Antibody Fv design against a bacterial DUF86 domain-containing protein

Target, a bacterial DUF86 domain-containing protein: MRRDPRVFLWDAHSAAEAILEFVAGKTLADYSSDRLLRSAVERQFEIIGEALNQLCKIEPAWAERIPDLPALHETLANLLND

Starting Fv, with heavy (HC) and light (LC) chains each numbered sequentially: VH: QVQLQESGPGLVKPSETLSLTCTVSGGSISNSNYYWGWIRQPPGKGLEWIGSIRSREITYYNPSLKSRVTISVDTSKNQFSLKMNSMTAADTAVYYCARDDGGPFSEDGHTGGKLFAYWGQGTLVTVSS VL: QSALTQPPSVSGAPGQRVAISCTGSSANDLRGQFVHWYQQLPRTAPKLLIYGDSNRPSGVPDRFSGSQSGTSASLVITGLQPEDEADYFCQSYDIFKYIYVFGTGTKVTVL

Predicted complex (target, then binder):
């Protein structure tokens, strides 16, 4: 039933937005000392990876045409370096 | 049903700061599923997204306006606000607040969020000396 | 940020079909994005008309339909009626830049 590969891009985006919400107002020390927070963030990264993997399986040509994801990588890296 | 109402001055002098407030009724501004946006429309022209705010005060801004825009929320009053610095005549427009619902898209993942389902009636802001 | 391109105006007689295009640019070509449409009656706020390319919210007549093909989207009004005279805007969201992008707008005139 799922024929629209845009769904997987949007799943990854939603997971990235969840990470932003989870880490809002937190320091690196908060992150390091809070196992629940770390587990939640790690799960969202797994969701992102699974969504992008599914996209590549269903629409490989879209993966070649979608612009490089440096903005997504930068967003995720900034969450961890803040 | 949710309703949004803009309030603020209709006239702003050049170089001054615009402050607008959107009051939300029939729903909670604290609901983490929603994004709350500001959009403007110069008279006789098109729509321009200014910025949005969501839970935990996470903000997103139009890059062309980002340097002079701040969006904030006051949960105790169920309101969100726009501040725009250094106003010029080019900023004369009707200003709308709106809610982005994030769904019906979210569960099925393919119908598209990031749209504005509910709008205020708009308020004209004129920048004039 | 470049707006999505729409024709400035289209017109038709009552009962006719009109179509409005919404085209991305090289910087924002609509791939991976959903396109939404708003109707703006004179002196009113925009109203969501079509979402997710082709879905109608409750209360929108079925003579309004939308589609997306590659880098372009289209809104079609069949059975054109006098009350359809309005401005129509497409809108998309660039998922990687976190930007809402509106189209330039199309005035529909009913002759």
């Amino acid at each position: 039933m799922r024929r629209d590969p845009r769904v997987f891009l949007w799943d990854a985006h939603s997971a990235a937005e969840a990470i932003l919400e989870f880490v809002a107002g937190k320091t690196l020390a908060d992150y390091s000392s809070d196992r629940l927070l770390r587990s939640a963030v790690e799960r969202q990264f797994e969701i992102i990876g699974e969504a992008l993997n599914q996209l590549c399986k269903i629409e490989p040509a879209w993966a070649e045409r979608i612009p490089d994801l440096p903005a997504l990588h930068e967003t995720l890296a900034n969450l961890l370096n803040d | 049903q949710v309703q949004l109402q803009e309030s603020g001055p209709g006239l702003v002098k050049p170089s001054e700061t615009l402050s607008l407030t959107c009051t939300v009724s029939g729903g909670s501004i604290s609901n983490s599923n929603y994004y709350w946006g500001w959009i403007r429309q110069p008279p006789g022209k098109g729509l321009e997204w200014i910025g949005s705010i969501r839970s935990r005060e996470i903000t997103y801004y139009n890059p062309s306006l980002k340097s002079r825009v701040t969006i904030s929320v006051d949960t105790s009053k169920n309101q969100f606000s726009l501040k725009m610095n250094s106003m010029t005549a080019a900023d004369t427009a009707v200003y709308y607040c709106a809610r982005d619902d994030g769904g019906p898209f979210s569960e099925d993942g393919h119908t598209g969020g990031k749209l504005f389902a509910y709008w205020g009636q708009g308020t004209l802001v004129t920048v004039s000396s | 940020q470049s707006a999505l391109t729409q024709p400035p105006s289209v017109s038709g007689a009552p009962g006719q079909r009109v179509a409005i295009s919404c085209t991305g640019s090289s910087a924002n070509d609509l791939r991976g994005q959903f396109v939404h449409w708003y109707q703006q009656l004179p002196r009113t706020a925009p109203k969501l008309l079509i979402y997710g390319d082709s879905n109608r919210p409750s209360g929108v007549p079925d003579r309004f339909s939308g589609s997306q093909s590659g880098t372009s989207a289209s809104l079609v009004i069949t059975g054109l009626q006098p009350e359809d005279e309005a401005d129509y805007f497409c809108q998309s969201y660039d998922i990687f830049k976190y930007i809402y992008v509106f189209g330039t707008g199309t005035k529909v005139t009913v002759l």

All structures and binding changes here were computed predictions, not experimental measurements.

1. After the edits HC arginine 54 to glycine and LC tyrosine 93 to serine, the Fv was predicted to bind far more loosely than the starting design, which remained the incumbent. HC Arg54 had formed a salt bridge with target Glu21 and lain against Glu17, hydrogen-bonding to its backbone. LC Tyr93 had rested against target Trp10 and His13. The candidate could not be placed reliably on the target, perhaps for want of the charge, the ring or both.

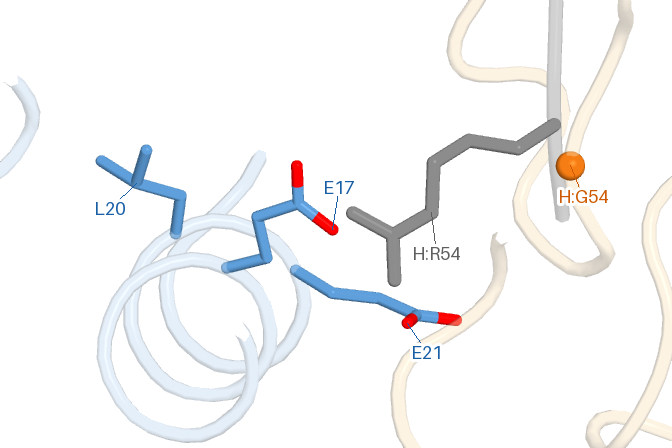
HC arginine 54 to glycine near target Glu17, Leu20 and Glu21, with the old residue in gray, the new in orange and target residues in blue. Each close-up shows one of several predicted models, with close polar atoms joined by dashes; the text counts only contacts that most of the models share.

2. When HC lysine 114 to histidine and LC tyrosine 93 to methionine were applied, predicted binding fell sharply. HC Lys114 had lain along target Trp10 and paired its charge with Glu17. Histidine, shorter and mostly neutral, was unlikely to sustain that salt bridge, while methionine offered no flat ring to target Trp10 and His13. No dependable bound structure emerged to check either explanation.

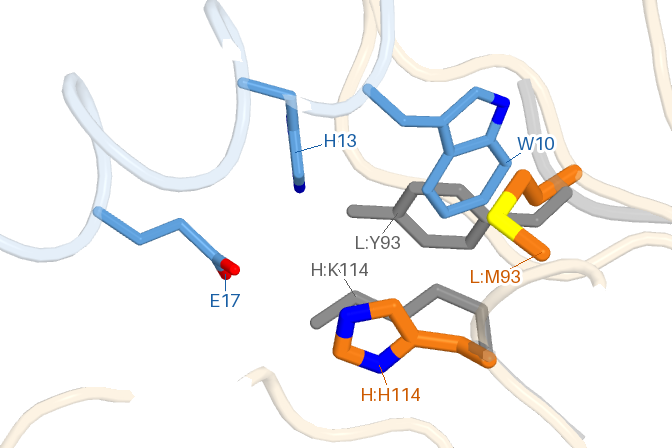
HC lysine 114 to histidine and LC tyrosine 93 to methionine, overlaid on the earlier pose beside target Trp10, His13 and Glu17.

3. The candidate with LC phenylalanine 34 to isoleucine and LC phenylalanine 96 to valine fell far short of the incumbent in modelled binding. LC Phe34 had contacted target Arg6 and Trp10, and LC Phe96 had met target Leu9 and Leu69. Both replacements were still hydrophobic, so the loss suggested that size or shape mattered at one site at least. The new complex was too uncertain to interpret.

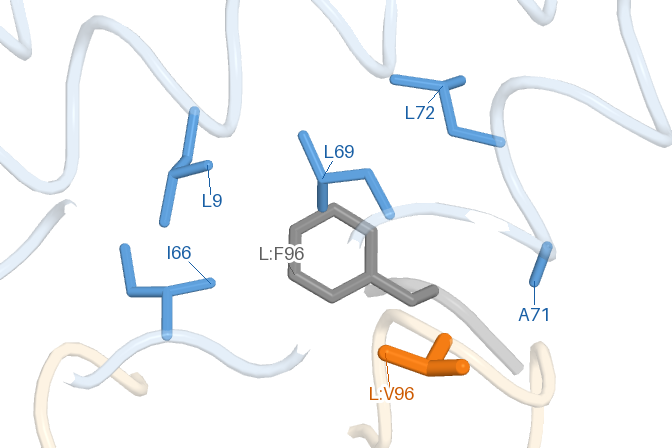
LC phenylalanine 96 to valine, overlaid on the earlier pose near target Leu9, Ile66 and Leu69.

4. Grafting HC glycine 102 to arginine and LC arginine 31 to glycine onto the incumbent improved its predicted grip. In CDR-H3, HC Gly102 had made no lasting contact, whereas the arginine formed a salt bridge with target Glu21. LC position 31 only grazed target Trp62, before and after. Meanwhile LC Phe96 left target Leu69 and settled against Trp62. An added positive charge facing the acidic stretch of the target helix was a plausible cause, although neither edit was tested alone. Both were carried forward in the new incumbent.

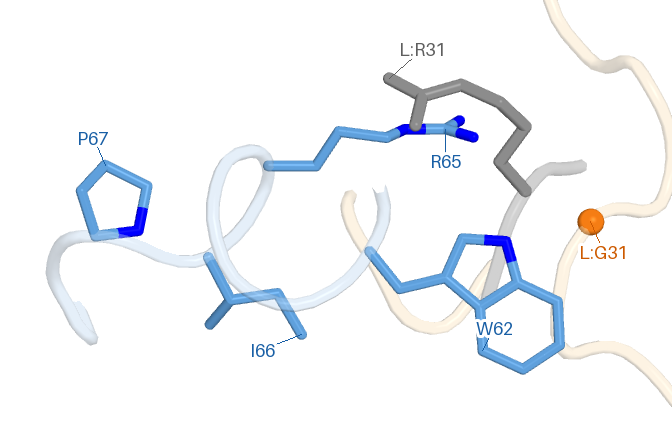
LC arginine 31 to glycine near target Trp62, Arg65, Ile66 and Pro67.

5. The mutant carrying LC tyrosine 93 to threonine and LC phenylalanine 96 to aspartate was expected to bind far less avidly than the incumbent. In CDR-L3, LC Tyr93 had sat against target Trp10 and His13, with a hydrogen bond to the latter, and LC Phe96 had nestled among target Leu9, Trp62, Arg65 and Ile66. No trustworthy pose was found. Threonine probably lacked the reach of tyrosine, and aspartate would be costly to bury in a largely nonpolar patch, even beside an arginine.

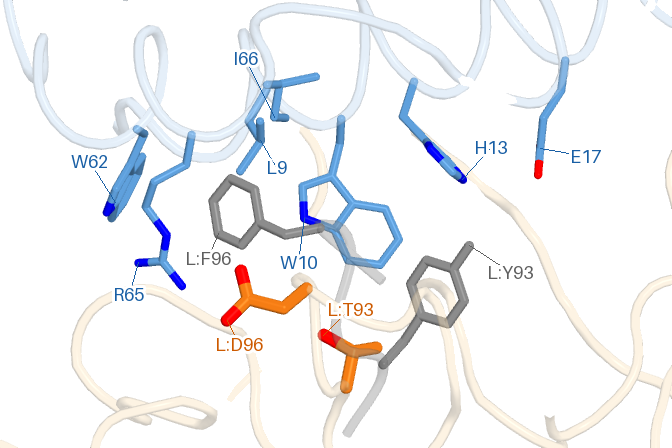
LC tyrosine 93 to threonine and LC phenylalanine 96 to aspartate, overlaid on the earlier pose with target Leu9, Trp10, His13 and Trp62.

6. After HC arginine 102 to glycine and LC tyrosine 93 to aspartate, the Fv was predicted to bind much more loosely. The reversion removed the side chain that had bridged to target Glu21, and aspartate replaced the ring at target Trp10 and His13. Both edits made the binder more negative, plausibly a poor match for a helix bearing glutamates, but the bound arrangement was left unresolved.

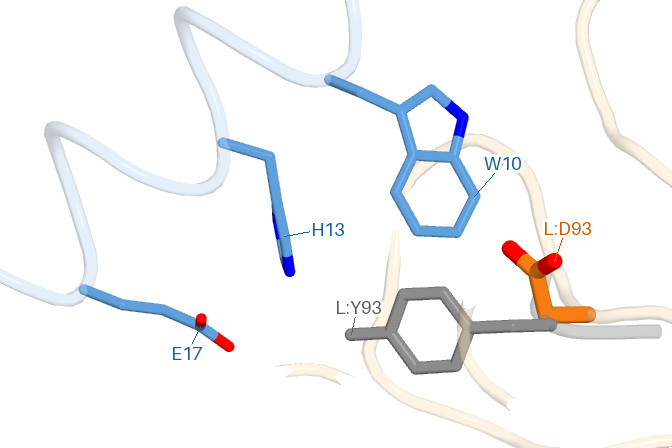
LC tyrosine 93 to aspartate, overlaid on the earlier pose beside target Trp10, His13 and Glu17.

7. With LC aspartate 53 to tyrosine and LC isoleucine 95 to methionine applied, computed binding dropped steeply. LC Asp53, in CDR-L2, had formed a salt bridge with target Arg6, which a neutral tyrosine could not reproduce. LC Ile95 had fitted against target Leu9, Trp10 and His13, where a flexible methionine may have sat less snugly. Without a reliable pose, the new contacts remained unknown.

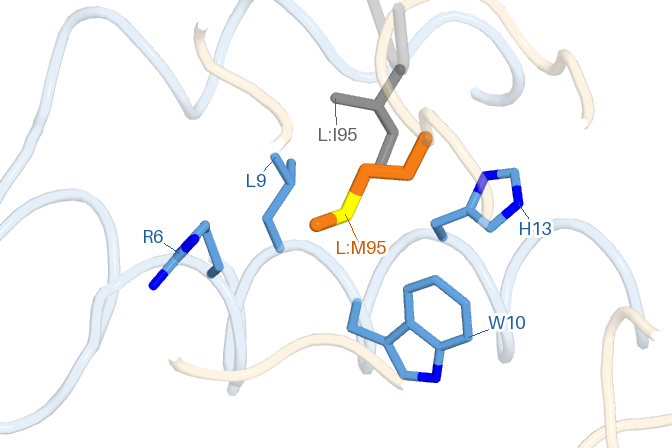
LC isoleucine 95 to methionine among target Arg6, Leu9, Trp10 and His13.

8. The candidate combining HC glycine 109 to alanine with LC phenylalanine 96 to tyrosine underperformed the incumbent in predicted binding. HC Gly109 had merely brushed target Val7, and alanine made no persistent contact. LC Tyr96 still met target Arg65 but lost Leu9, Trp62 and Ile66. Its added hydroxyl may have kept the ring from seating in that hydrophobic patch, though the alanine could also have contributed.

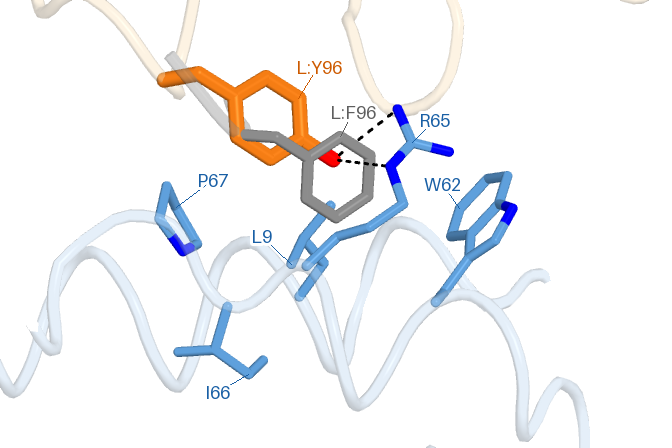
LC phenylalanine 96 to tyrosine near target Leu9, Trp62, Arg65 and Ile66.

9. Grafting HC phenylalanine 105 to proline and HC histidine 110 to glutamine onto the incumbent left its modelled grip about the same. Neither CDR-H3 position engaged the target steadily before or after, which probably explained why such different side chains were tolerated. The edits were not kept.

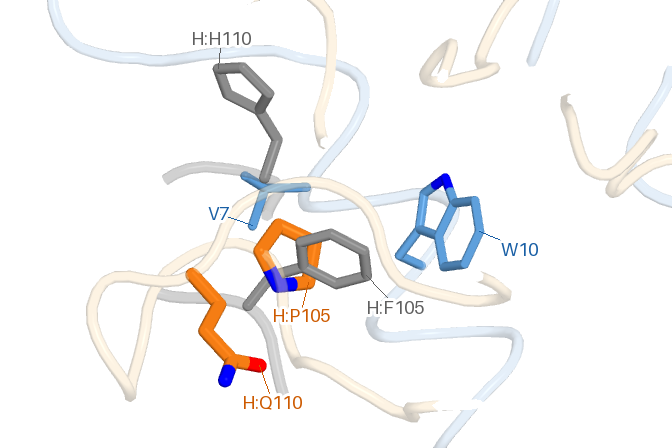
HC phenylalanine 105 to proline and HC histidine 110 to glutamine, with the old binder overlaid on the new pose and target Val7 and Trp10 drawn.

10. The mutant with HC histidine 110 to tryptophan and LC isoleucine 95 to tryptophan was expected to bind less avidly than the incumbent. HC Trp110 newly reached target Val7 and Trp10, LC Trp95 retained the contacts with target Leu9, Trp10 and His13, and HC Arg102 gained a hydrogen bond to target Ser14. However, LC Phe34 and LC Tyr93 both came away from target Trp10. The bulky new rings seemed to displace better packing than they supplied.

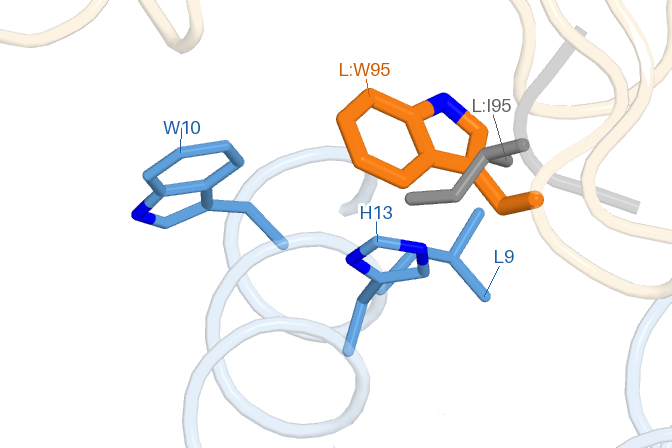
LC isoleucine 95 to tryptophan beside target Leu9, Trp10 and His13.

11. After LC glycine 32 to isoleucine and LC tyrosine 93 to asparagine, the Fv was predicted to hold the target far more loosely. LC Gly32 had hydrogen-bonded through its backbone to target Trp10, whereas isoleucine leaned on target Trp62 and Arg65. LC Phe96 lost those same residues and moved to target Leu69, as though crowded out. LC Asn93 kept target Trp10 but lost His13. A new contact between LC Phe34 and target Asp4 evidently did not compensate.

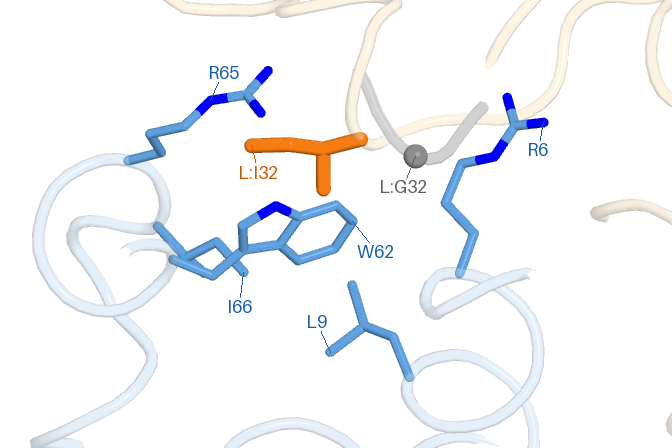
LC glycine 32 to isoleucine near target Arg6, Leu9, Trp62 and Arg65.

12. When HC phenylalanine 105 to methionine and HC serine 106 to threonine were applied, predicted binding stayed roughly flat. Old and new residues alike had no sustained contact with the target. As in candidate 9, this part of CDR-H3 appeared permissive, and the incumbent was retained.

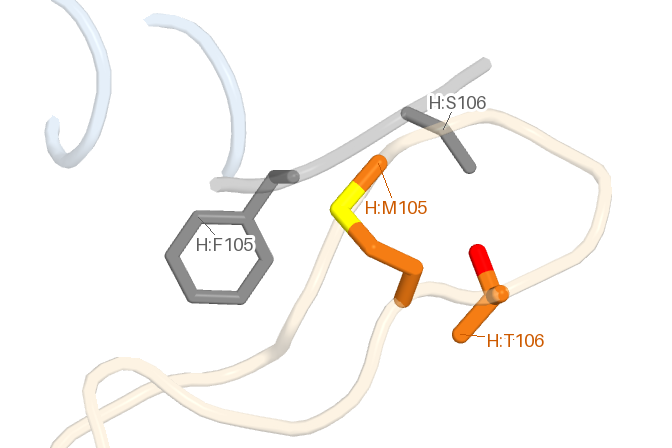
HC phenylalanine 105 to methionine and HC serine 106 to threonine, with the old binder overlaid on the new pose and no target residue near enough to draw.

13. The candidate with HC tyrosine 35 to tryptophan and LC phenylalanine 96 to leucine trailed the incumbent by a wide margin in computed binding. HC Tyr35, in CDR-H1, had touched and hydrogen-bonded to target Glu17. Tryptophan, larger and lacking the hydroxyl, found no stable partner. LC Leu96 reached only target Pro67, giving up Leu9, Trp62, Arg65 and Ile66. Losses at both the acidic and the hydrophobic patch may have added together.

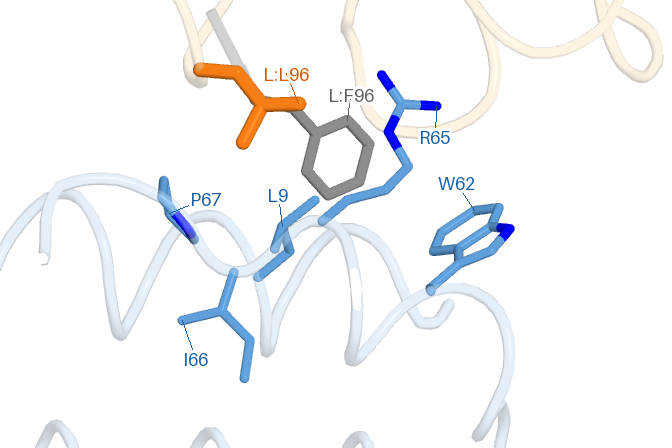
LC phenylalanine 96 to leucine near target Leu9, Trp62, Arg65 and Pro67.

14. Grafting HC isoleucine 58 to tyrosine and LC phenylalanine 96 to tyrosine onto the incumbent loosened its predicted grip. HC Tyr58 kept target Leu20 and Glu21 and added Ala24, which HC Glu57 lost. HC Tyr35 gained a hydrogen bond to target Glu21, and LC Tyr98 reached target Leu20. LC Tyr96 hydrogen-bonded to the backbone of target Arg65 and lay against Ile66 and Pro67, but, as in candidate 8, it left Leu9 and Trp62. That recurring loss may have outweighed the additions.

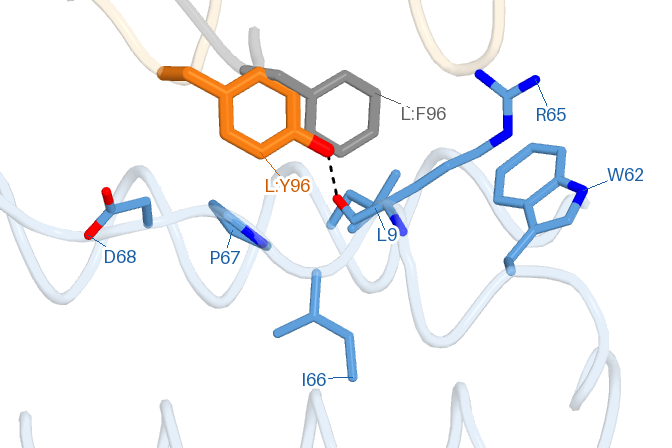
LC phenylalanine 96 to tyrosine with target Leu9, Trp62, Arg65, Ile66 and Pro67.

15. The mutant bearing LC glycine 31 to arginine and LC phenylalanine 96 to isoleucine was expected to bind much less avidly than the incumbent. Where LC Gly31 had skimmed target Trp62, the restored arginine made a backbone hydrogen bond to target Arg65. LC Ile96 kept only Arg65 from the target patch that phenylalanine had covered, again suggesting that a smaller aliphatic side chain could not span it. The reversion's own effect could not be separated out.

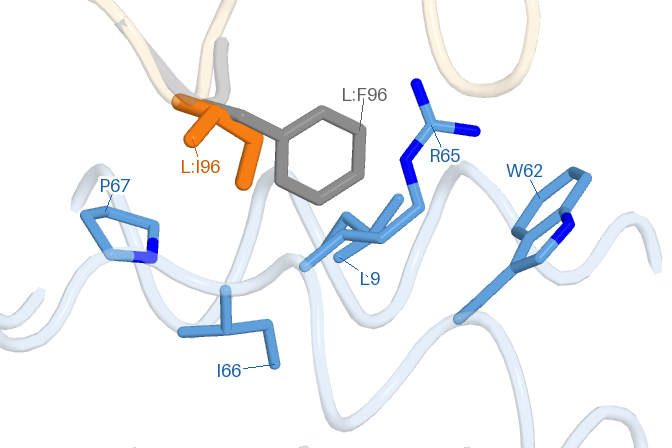
LC phenylalanine 96 to isoleucine near target Leu9, Trp62, Arg65 and Ile66.

16. After HC lysine 114 to threonine and LC tyrosine 93 to asparagine, modelled binding was far looser. Both new residues still touched target Trp10. However, HC Thr114 lost the salt bridge to target Glu17, and LC Asn93 lost both the packing and the hydrogen bond at target His13. These short polar side chains apparently could not link neighbouring turns of the helix as lysine and tyrosine had.

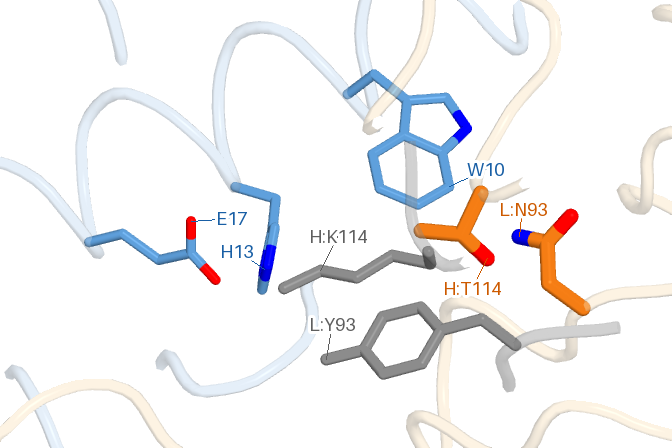
HC lysine 114 to threonine and LC tyrosine 93 to asparagine beside target Trp10, His13 and Glu17.

17. When LC glutamine 33 to asparagine and LC tyrosine 98 to serine were applied, predicted binding rose, and the candidate became the incumbent. LC Asn33 preserved the backbone hydrogen bond to target Arg6. LC Tyr98 had rested on target His13, whereas serine only grazed target Pro67. Elsewhere, HC Tyr35 and HC Tyr60 gained hydrogen bonds to target Glu21, with HC Tyr35 also lying against it. Removing the bulky ring may have let the Fv settle differently, but the local contacts did not explain the gain, and neither edit was isolated.

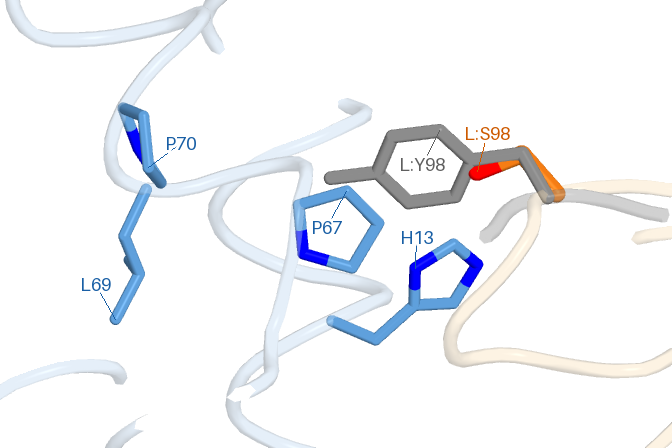
LC tyrosine 98 to serine near target His13, Pro67, Leu69 and Pro70.

Candidate 17 was the best design overall. It carried HC glycine 102 to arginine, LC arginine 31 to glycine, LC glutamine 33 to asparagine and LC tyrosine 98 to serine. It was predicted to bind far better than the starting Fv, with moderate confidence in the modelled interface.

Final Fv: VH: QVQLQESGPGLVKPSETLSLTCTVSGGSISNSNYYWGWIRQPPGKGLEWIGSIRSREITYYNPSLKSRVTISVDTSKNQFSLKMNSMTAADTAVYYCARDDRGPFSEDGHTGGKLFAYWGQGTLVTVSS VL: QSALTQPPSVSGAPGQRVAISCTGSSANDLGGNFVHWYQQLPRTAPKLLIYGDSNRPSGVPDRFSGSQSGTSASLVITGLQPEDEADYFCQSYDIFKSIYVFGTGTKVTVL

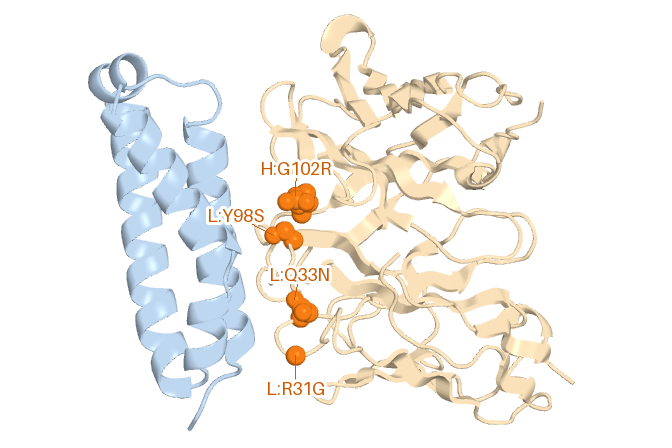
The whole final complex, with the target in pale blue, the binder in pale orange and side chains that differ from the start as orange spheres.

The predictions favored positive charges and hydrogen-bond donors opposite target Glu17 and Glu21. In the final model, HC Arg102 and HC Lys114 formed salt bridges with Glu17, while HC Arg54, HC Tyr35 and HC Tyr60 converged on Glu21. Target Arg6 was met by the opposite charge, LC Asp53, along with hydrogen bonds from LC Gln68 and the backbone of LC Asn33.

For packing, they favored aromatic rings at LC Phe34 and LC Tyr93 around target Trp10, a compact branched side chain at LC Ile95, and glycine at LC position 32. Phenylalanine at LC position 96 best suited the target patch of Leu9, Trp62 and Arg65. HC positions 105, 106 and 110 tolerated some change, and LC position 98 did not need a ring.

The predictions argued against removing the salt-bridging charges or crowding target Trp10 with extra bulk. Every candidate that replaced LC Tyr93 or LC Phe96 also lost predicted binding, even when the latter gained only a hydroxyl. Because edits always came in pairs, these preferences remained inferences, firmest at those two repeatedly tested positions.